The target is the bifunctional RNase H/acid phosphatase from Pseudomonadota.

Target sequence: MPRLFLVRHAEPATSWGGEALDPGLSDLGREQAEAAAKSLSAIGNLAVVSSPMLRCRETAAPYAALRGVAPRIEPRVSEVVAPASVQDRRNWLRETFPWDDGVVRRQWNDVAEDLRAWREACGAALREMTTDTVVFTHFIAINAIVSAASKSAETIVFRPAHCSITELELASTGLRVVRLGGEMRSADVR

Starting nanobody, numbered sequentially along the chain: DVQLVESGGGLVQPGGSLRLSCAASGRDFSRLAIGWFRQAPGKAREFVVAIFRSIRIDDAVSLEGRFTISRDNAKNTVYLQINSLRPEDTAVYYCASTREGNTRLNLGEEDVAYWGQGTLVTVSS

Modelled complex:
């Protein structure tokens, strides 16, 4: 049974007055990516798959270099796409996929069908894998995959931190969650 | 730390249903994975299903969708609905919980920190 490791990309650089819609990593993000490569090397020799987004490709690069391979680009594990009419993408994400502590989660049956189809495509991409694989991807994609594998209707089931590693296994019956990655710290003390 | 008390076992006919309850006492109920193992006569204890927040973990192949886990955080209780009961479902059903901070979700006995005393389910014609 293939073991599948979902890594949320490292911290992206902020866009300051530029035209870039696909930023790479911040300085901290580059440090996080190097640390993730060390952790992944301790797990084993994994095939490397990445979202097409620059932040994912740059997060993958240190581990891929240690393995001597180029990552395979998989568009189905890319970032969720907001409708073209949306002017405030961050607000759209918070309304569509609320993730703050204590906030009621949206249900997959309550979001647009295009988003449900995107969720299915995320899962399909993983179910096609035949070897132990690391997949560099995004917060919402990880939740889409994990919620489906764990039969949760909630759009957000946990809050994976940058470079956290969530483990699944691909059994004959489908994807199964083995271990959740580390979560973002809350701003509030609990 | 955590105490787990099962109820709802009993004698049922094949094709019947039961709902098992596991009442948990202790703090931070929402931070634990809680679930069910079962032990049939002469067999090893096996994992059935667990829940962590809204994340359900089960052995879907062997259960064929007949087992549904849920939780009620207000009552600190986890439920296992067992439908279409078969003679091979006859077992002692144990509620089980992990410690806080456990990140592994495909539970084995080694992951369990707290066990209930068990409740017997007997399925016979």
């Amino acid at each position: 049974m293939p073991r599948l490791f979902l890594v949320r990309h490292a911290e992206p650089a902020t866009s300051w007055g530029g035209e870039a819609l696909d930023p790479g990593l911040s300085d901290l993000g580059r440090e996080q990516a190097e640390a993730a490569a060390k952790s992944l090397s301790a797990i084993g020799n994994l095939a490397v798959v990445s979202s097409p987004m620059l932040r994912c490709r740059e997060t993958a690069a240190p581990y891929a270099a240690l393995r001597g391979v180029a990552p395979r680009i998989e568009p189905r594990v890319s970032e969720v796409v907001a409708p073209a009419s949306v002017q405030d993408r961050r607000n759209w994400l918070r309304e569509t996929f609320p993730w703050d502590d204590g906030v009621v989660r949206r249900q997959w049956n309550d979001v647009a069908e295009d988003l449900r189809a995107w969720r299915e495509a995320c899962g399909a991409a993983l179910r096609e894998m035949t070897t132990d694989t690391v997949v560099f991807t995004h917060f919402i994609a990880i939740n889409a995959i994990v919620s489906a594998a764990s039969k949760s209707a909630e759009t957000i089931v946990f809050r994976p931190a940058h470079c956290s590693i969530t483990e699944l296994e691909l059994a004959s019956t489908g994807l199964r969650v083995v271990r959740l990655g580390g979560e973002m710290r809350s701003a509030d003390v609990r | 730390d955590v105490q787990l008390v099962e109820s709802g076992g009993g004698l049922v006919q094949p094709g019947g249903s039961l709902r098992l309850s596991c009442a948990a006492s202790g703090r931070d109920f929402s931070r634990l994975a809680i679930g069910w193992f079962r032990q049939a006569p002469g067999k090893a204890r096996e994992f059935v299903v667990a829940i962590f927040r809204s994340i359900r973990i089960d052995d879907a192949v062997s259960l064929e969708g007949r087992f549904t886990i849920s939780r009620d955080n207000a009552k600190n209780t986890v439920y296992l609905q067992i439908n279409s009961l078969r003679p091979e479902d006859t077992a002692v059903y144990y509620c089980a919980s992990t410690r806080e901070g456990n990140t592994r979700l495909n539970l084995g006995e080694e992951d369990v920190a707290y066990w209930g005393q068990g409740t017997l389910v007997t399925v016979s014609s």

All structures and binding outcomes here come from computation, and none has been measured.

## Trial 1

Engineered into the starting nanobody's CDR2 loop, phenylalanine 52 to tyrosine, isoleucine 55 to leucine and aspartate 58 to asparagine together loosen predicted binding. Tyr52 still packs against target Leu180 and adds a hydrogen bond to Glu183. Leu55 keeps target Ser150, Val157 and Leu180 and also reaches Val146, while position 58 remains marginal. These added contacts do not explain the decline, and the starting design remains the running best.

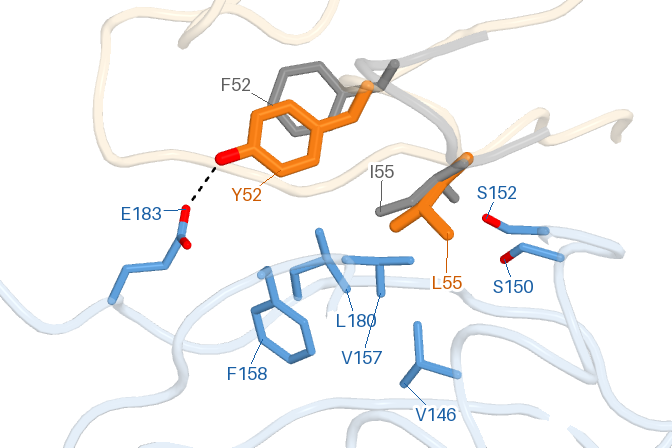
Isoleucine 55 to leucine and phenylalanine 52 to tyrosine near target Val157, Leu180 and Glu183, with old side chains gray, new ones orange and target residues blue. Only one of the repeated predictions is pictured each time, with dashes for its possible hydrogen bonds; a bond that most other predictions lack is treated as absent in the text.

## Trial 2

For isoleucine 55 to valine alone, the computed result is weaker binding. The shorter side chain trades target Ser150 for Val146 and Val177, and the nanobody shifts. Binder Thr103 loses its hydrogen bonds to target Arg179 and Leu180, while binder Arg53 gains a salt bridge to target Asp101 but approaches the like-charged target Arg105. Isoleucine's extra carbon may help hold the original seating.

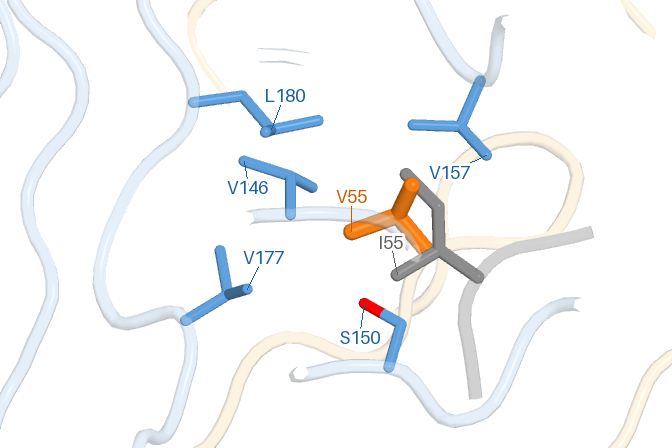
Isoleucine 55 to valine, with target Val146, Ser150, Val157, Val177 and Leu180.

## Trial 3

In terms of predicted binding, serine 54 to isoleucine in CDR2 is a large step backward from the running best. Ser54 hydrogen bonds to target Ser152 and Glu154, whereas the variant cannot be placed reliably on the target. A bulky hydrocarbon without a hydroxyl probably suits this polar loop poorly.

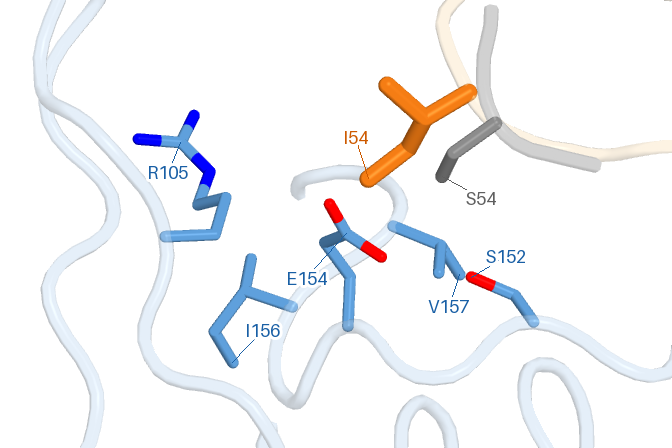
Serine 54 to isoleucine, with target Ser152, Glu154 and Val157.

## Trial 4

Threonine 103 to glycine, in CDR3, is modelled as unfavorable for binding. Thr103 hydrogen bonds to target Arg179 and pairs backbones with Leu180, but glycine only grazes that stretch. The nanobody moves, and despite some new packing, binder Leu105 loses its backbone bond to target Val178. Glycine's flexibility may undermine the pairing along this segment.

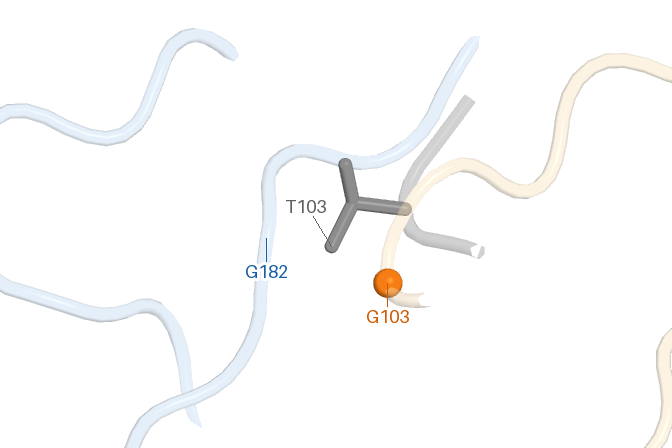
Threonine 103 to glycine near target Gly182, with the old binder laid onto the new pose.

## Trial 5

Leucine 105 to threonine in CDR3 is predicted, relative to the running best, to be highly detrimental to binding. Leu105 rests against target Val177 and Leu180 and shares a backbone hydrogen bond with Val178. With threonine, no dependable binding arrangement emerges. The smaller, more polar side chain presumably covers this hydrophobic surface too poorly.

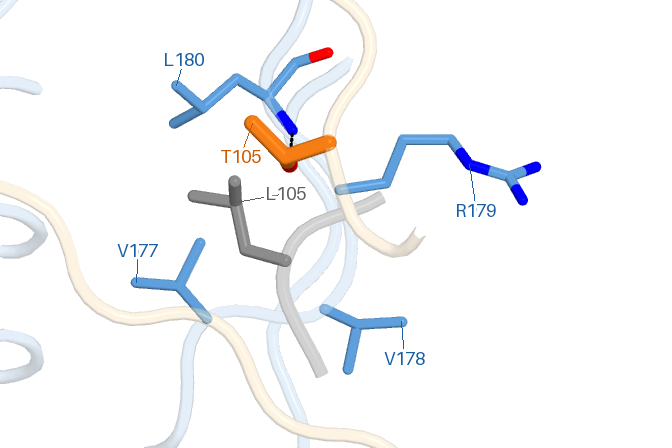
Leucine 105 to threonine, with target Val177, Val178, Arg179 and Leu180.

## Trial 6

Introduced together into the running best, phenylalanine 52 to leucine, arginine 53 to asparagine and arginine 56 to lysine greatly loosen predicted binding. Leu52 still meets target Leu180, but at position 53 the salt bridge to target Glu183 becomes a neutral hydrogen bond. Lys56 lacks the arginine's backbone bond to target Ser150, and binder Ser54 loses a hydrogen bond to target Ser152. The erosion of CDR2's polar contacts is a plausible cause, though no single substitution can be blamed.

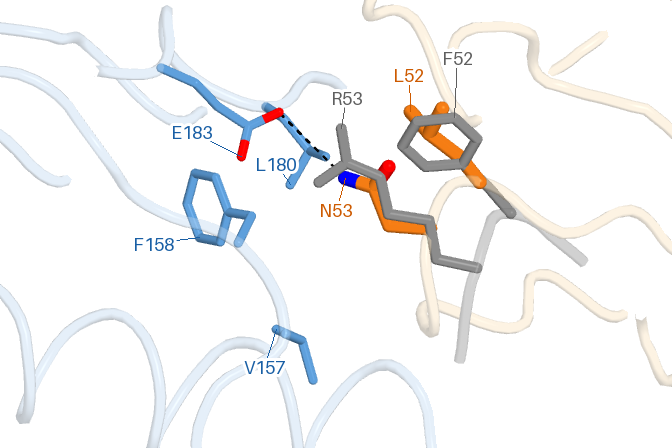
Arginine 53 to asparagine and phenylalanine 52 to leucine, with target Val157, Leu180 and Glu183.

## Trial 7

With phenylalanine 52 to leucine on its own, the computation gives weaker binding. The aromatic ring lies against target Leu180, which the leucine here hardly reaches. Binder Thr103 picks up packing and a hydrogen bond at Leu180, apparently without compensating. The broad ring seems to fit this spot better than a branched aliphatic chain.

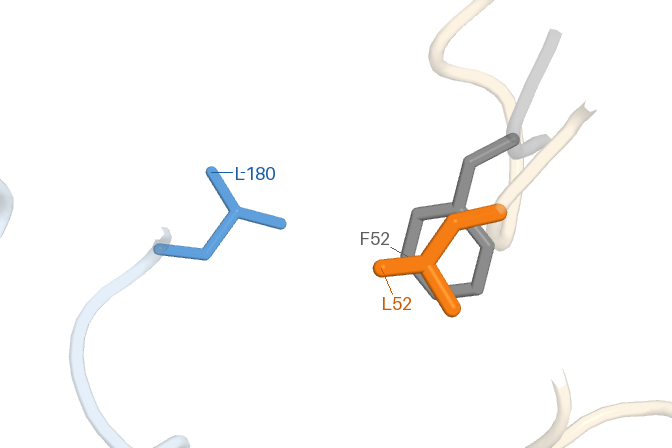
Phenylalanine 52 to leucine, with target Leu180.

## Trial 8

For predicted binding, combining arginine 31 to aspartate, arginine 53 to lysine and isoleucine 55 to leucine is a major setback. In the running best, CDR1's Arg31 only brushes target Arg190, Arg53 pairs with target Glu183, and Ile55 sits against target Ser150, Val157 and Leu180. The variant's placement is too uncertain to show which interaction fails.

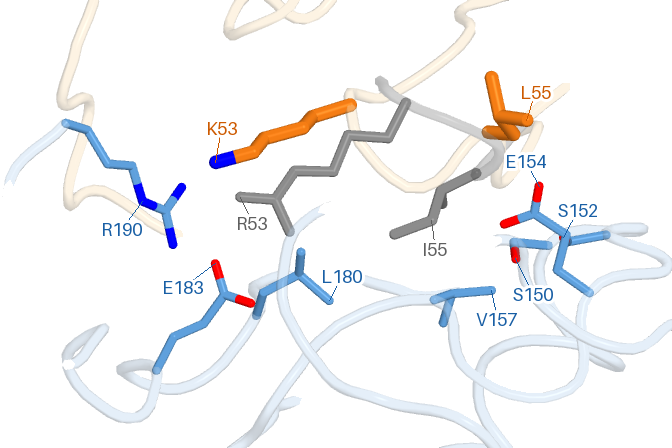
Isoleucine 55 to leucine and arginine 53 to lysine near target Val157, Leu180 and Glu183, with the variant laid onto the earlier design's pose.

## Trial 9

Arginine 104 to lysine, in CDR3, is computed to be favorable for binding. The arginine makes only glancing contact with target Val178 and Arg179, whereas lysine packs against Arg179. Its slimmer side chain may settle more easily there, although both partners are positively charged. This variant becomes the running best.

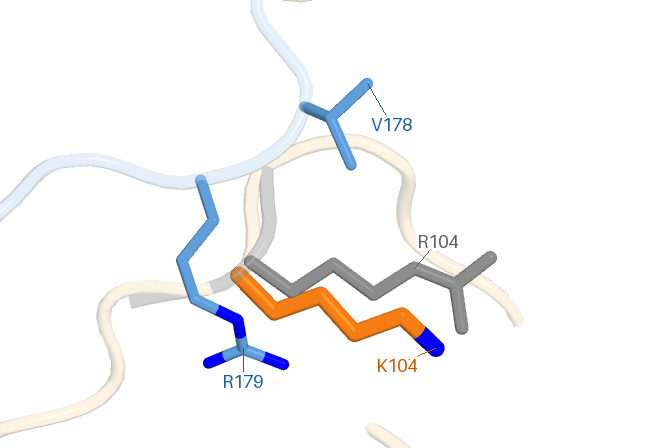
Arginine 104 to lysine, with target Val178 and Arg179.

## Trial 10

The set of arginine 31 to lysine, lysine 104 to arginine and asparagine 106 to leucine is expected to be very harmful to binding. Position 31 has no lasting target contact in either form, and Arg104 brings its charge near target Arg179 without the lysine's packing. Asn106 packs and pairs backbones with target Val178, but Leu106 disengages as the nanobody shifts. Binder Thr103 and Leu105 also lose their backbone bonds, suggesting that CDR3 slips along the target strand.

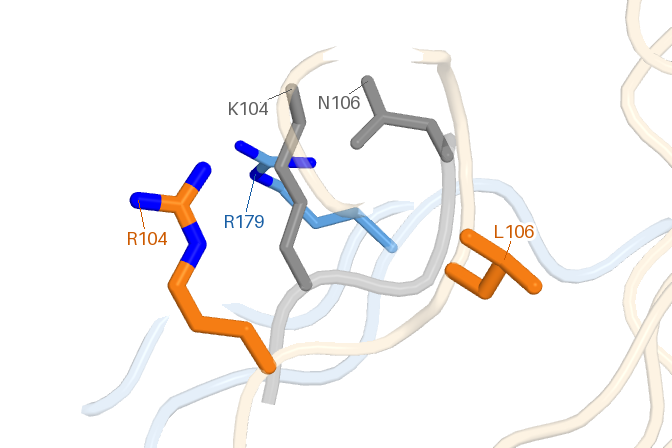
Lysine 104 to arginine and asparagine 106 to leucine near target Arg179, with the old binder laid onto the new pose.

## Trial 11

Placed alone in the running best, asparagine 106 to leucine sharply loosens predicted binding. Asn106 engages target Val178 through both packing and a backbone hydrogen bond, and the variant yields no trustworthy complex. Leucine could in principle make both contacts, so they do not explain why it is so poorly tolerated in this background.

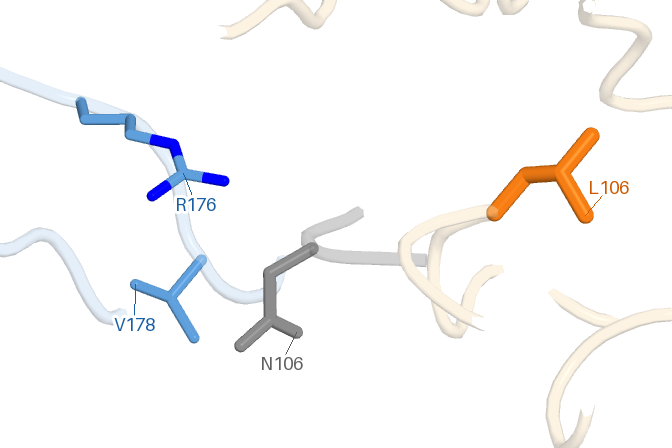
Asparagine 106 to leucine near target Arg176 and Val178, with the variant laid onto the earlier design's pose.

## Trial 12

The computed effect of isoleucine 55 to valine, arginine 99 to alanine and lysine 104 to arginine is much weaker binding. Val55 again exchanges target Ser150 for Val146 and Val177 as the nanobody repositions. Binder Ser54 and Arg56 lose backbone bonds to target Ser152 and Ser150, respectively. Arg104 no longer packs against target Arg179, and CDR3 position 99 has no stable target contact either way. The result echoes trial 2, although valine is not isolated here.

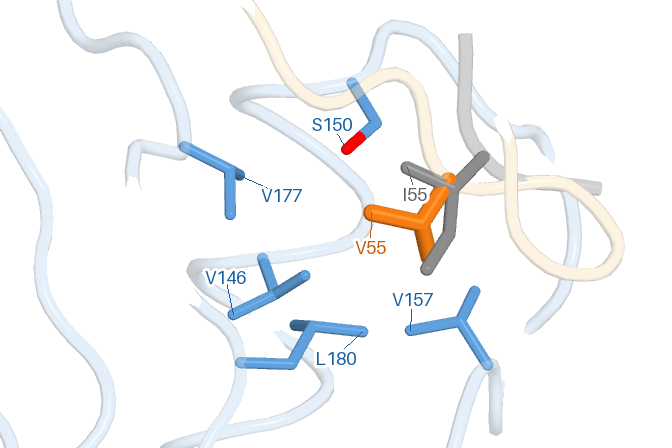
Isoleucine 55 to valine, with target Val146, Ser150, Val157, Val177 and Leu180.

## Trial 13

In predicted binding, the variant with phenylalanine 52 to tyrosine, lysine 104 to arginine and asparagine 106 to leucine falls far behind the running best. The original residues contact target Leu180, Arg179 and Val178, respectively, so all three substitutions bear on one stretch of the target. No reliable pose is found, leaving their separate effects unresolved.

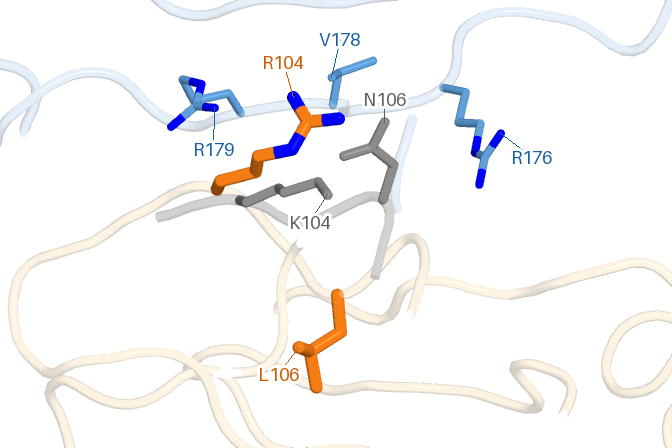
Lysine 104 to arginine and asparagine 106 to leucine, with target Arg176, Val178 and Arg179.

## Trial 14

Together, lysine 104 to arginine, asparagine 106 to leucine and glycine 108 to arginine are modelled as favorable for binding. Leu106 keeps the backbone bond to target Val178 and packs against both Val178 and Arg176. Binder Arg56 gains a hydrogen bond to the backbone of target Lys151, and binder Ile57 meets target Val177, while binder Ser54 and Leu105 give up some contacts.

Arg104 packs against target Arg179, and Arg108 approaches it where glycine had no sustained contact, so charge repulsion would argue against the gain. The other Leu106 variants lack Arg108 and fare badly, which suggests that the two cooperate, but Arg108 is never tested alone. All three substitutions carry forward into the running best.

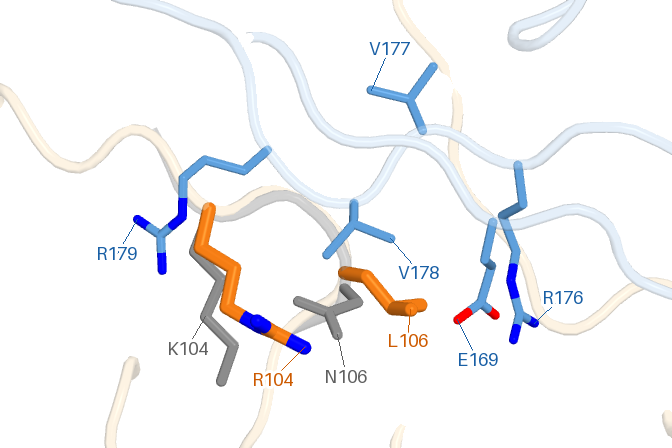
Asparagine 106 to leucine and lysine 104 to arginine, with target Arg176, Val177, Val178 and Arg179.

## Trial 15

Phenylalanine 52 to tyrosine, isoleucine 55 to valine and asparagine 102 to aspartate are jointly predicted to be strongly detrimental to binding. Tyr52 adds packing and a hydrogen bond with target Glu183, Val55 swaps target Ser150 for Val146, and CDR3 position 102 still has no persistent target contact. Binder Thr103 and Leu105 lose their backbone pairing with target Leu180 and Val178, which probably outweighs the new contacts.

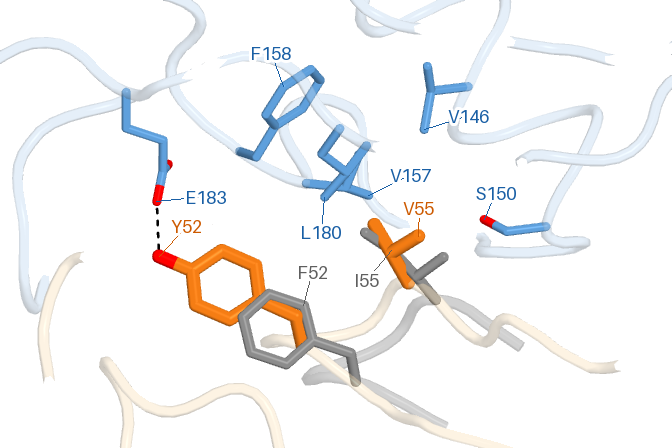
Isoleucine 55 to valine and phenylalanine 52 to tyrosine, with target Val146, Ser150, Leu180 and Glu183.

## Trial 16

Engineered singly into the running best, phenylalanine 52 to tyrosine greatly loosens predicted binding. The ring stays against target Leu180 and again adds packing and a hydrogen bond with Glu183. However, binder Arg56, Asp58 and Thr103 lose hydrogen bonds to target Lys151, Arg176 and Arg179, respectively, while Thr103 gains one to Leu180. Accommodating the hydroxyl may cost more elsewhere than it earns locally.

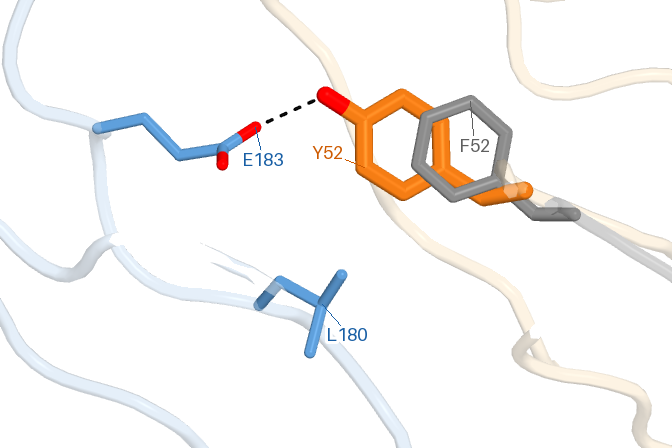
Phenylalanine 52 to tyrosine, with target Leu180 and Glu183.

## The final design

The best design overall comes from trial 14, with a confidently modelled interface and far better predicted binding than the start. Because position 104 returns to arginine, its net substitutions are asparagine 106 to leucine and glycine 108 to arginine.

Final sequence: DVQLVESGGGLVQPGGSLRLSCAASGRDFSRLAIGWFRQAPGKAREFVVAIFRSIRIDDAVSLEGRFTISRDNAKNTVYLQINSLRPEDTAVYYCASTREGNTRLLLREEDVAYWGQGTLVTVSS

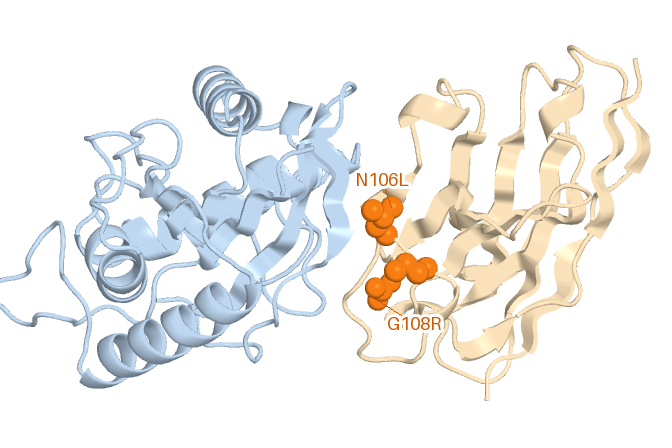
The whole final complex, with the target pale blue, the binder pale orange and side chains that differ from the start as orange spheres.

The predictions favor a binder whose CDR2 and CDR3 converge on the target segment from Arg176 to Leu180. CDR3 pairs backbones with Val178 and Leu180, using a hydrogen-bonding threonine at binder position 103 and hydrophobic leucines at 105 and 106. Leu106 is favored only alongside Arg104 and Arg108, and without Arg108, lysine is preferred at 104.

In CDR2, the models favor phenylalanine at 52 and isoleucine at 55 against the hydrophobic surface around target Leu180, with a small polar serine at 54 facing target Ser152 and Glu154. Binder Arg53 and Asp59 form salt bridges with target Glu183 and Arg176, and binder Arg56 bonds to the target backbone at Ser150 and Lys151, though these roles are not tested individually.

The predictions argue against tyrosine or leucine at binder position 52, a bulky hydrophobe at 54, and smaller side chains at 55, 103 or 105. Above all, they favor preserving the existing seating and backbone pairing over adding a contact that disturbs them.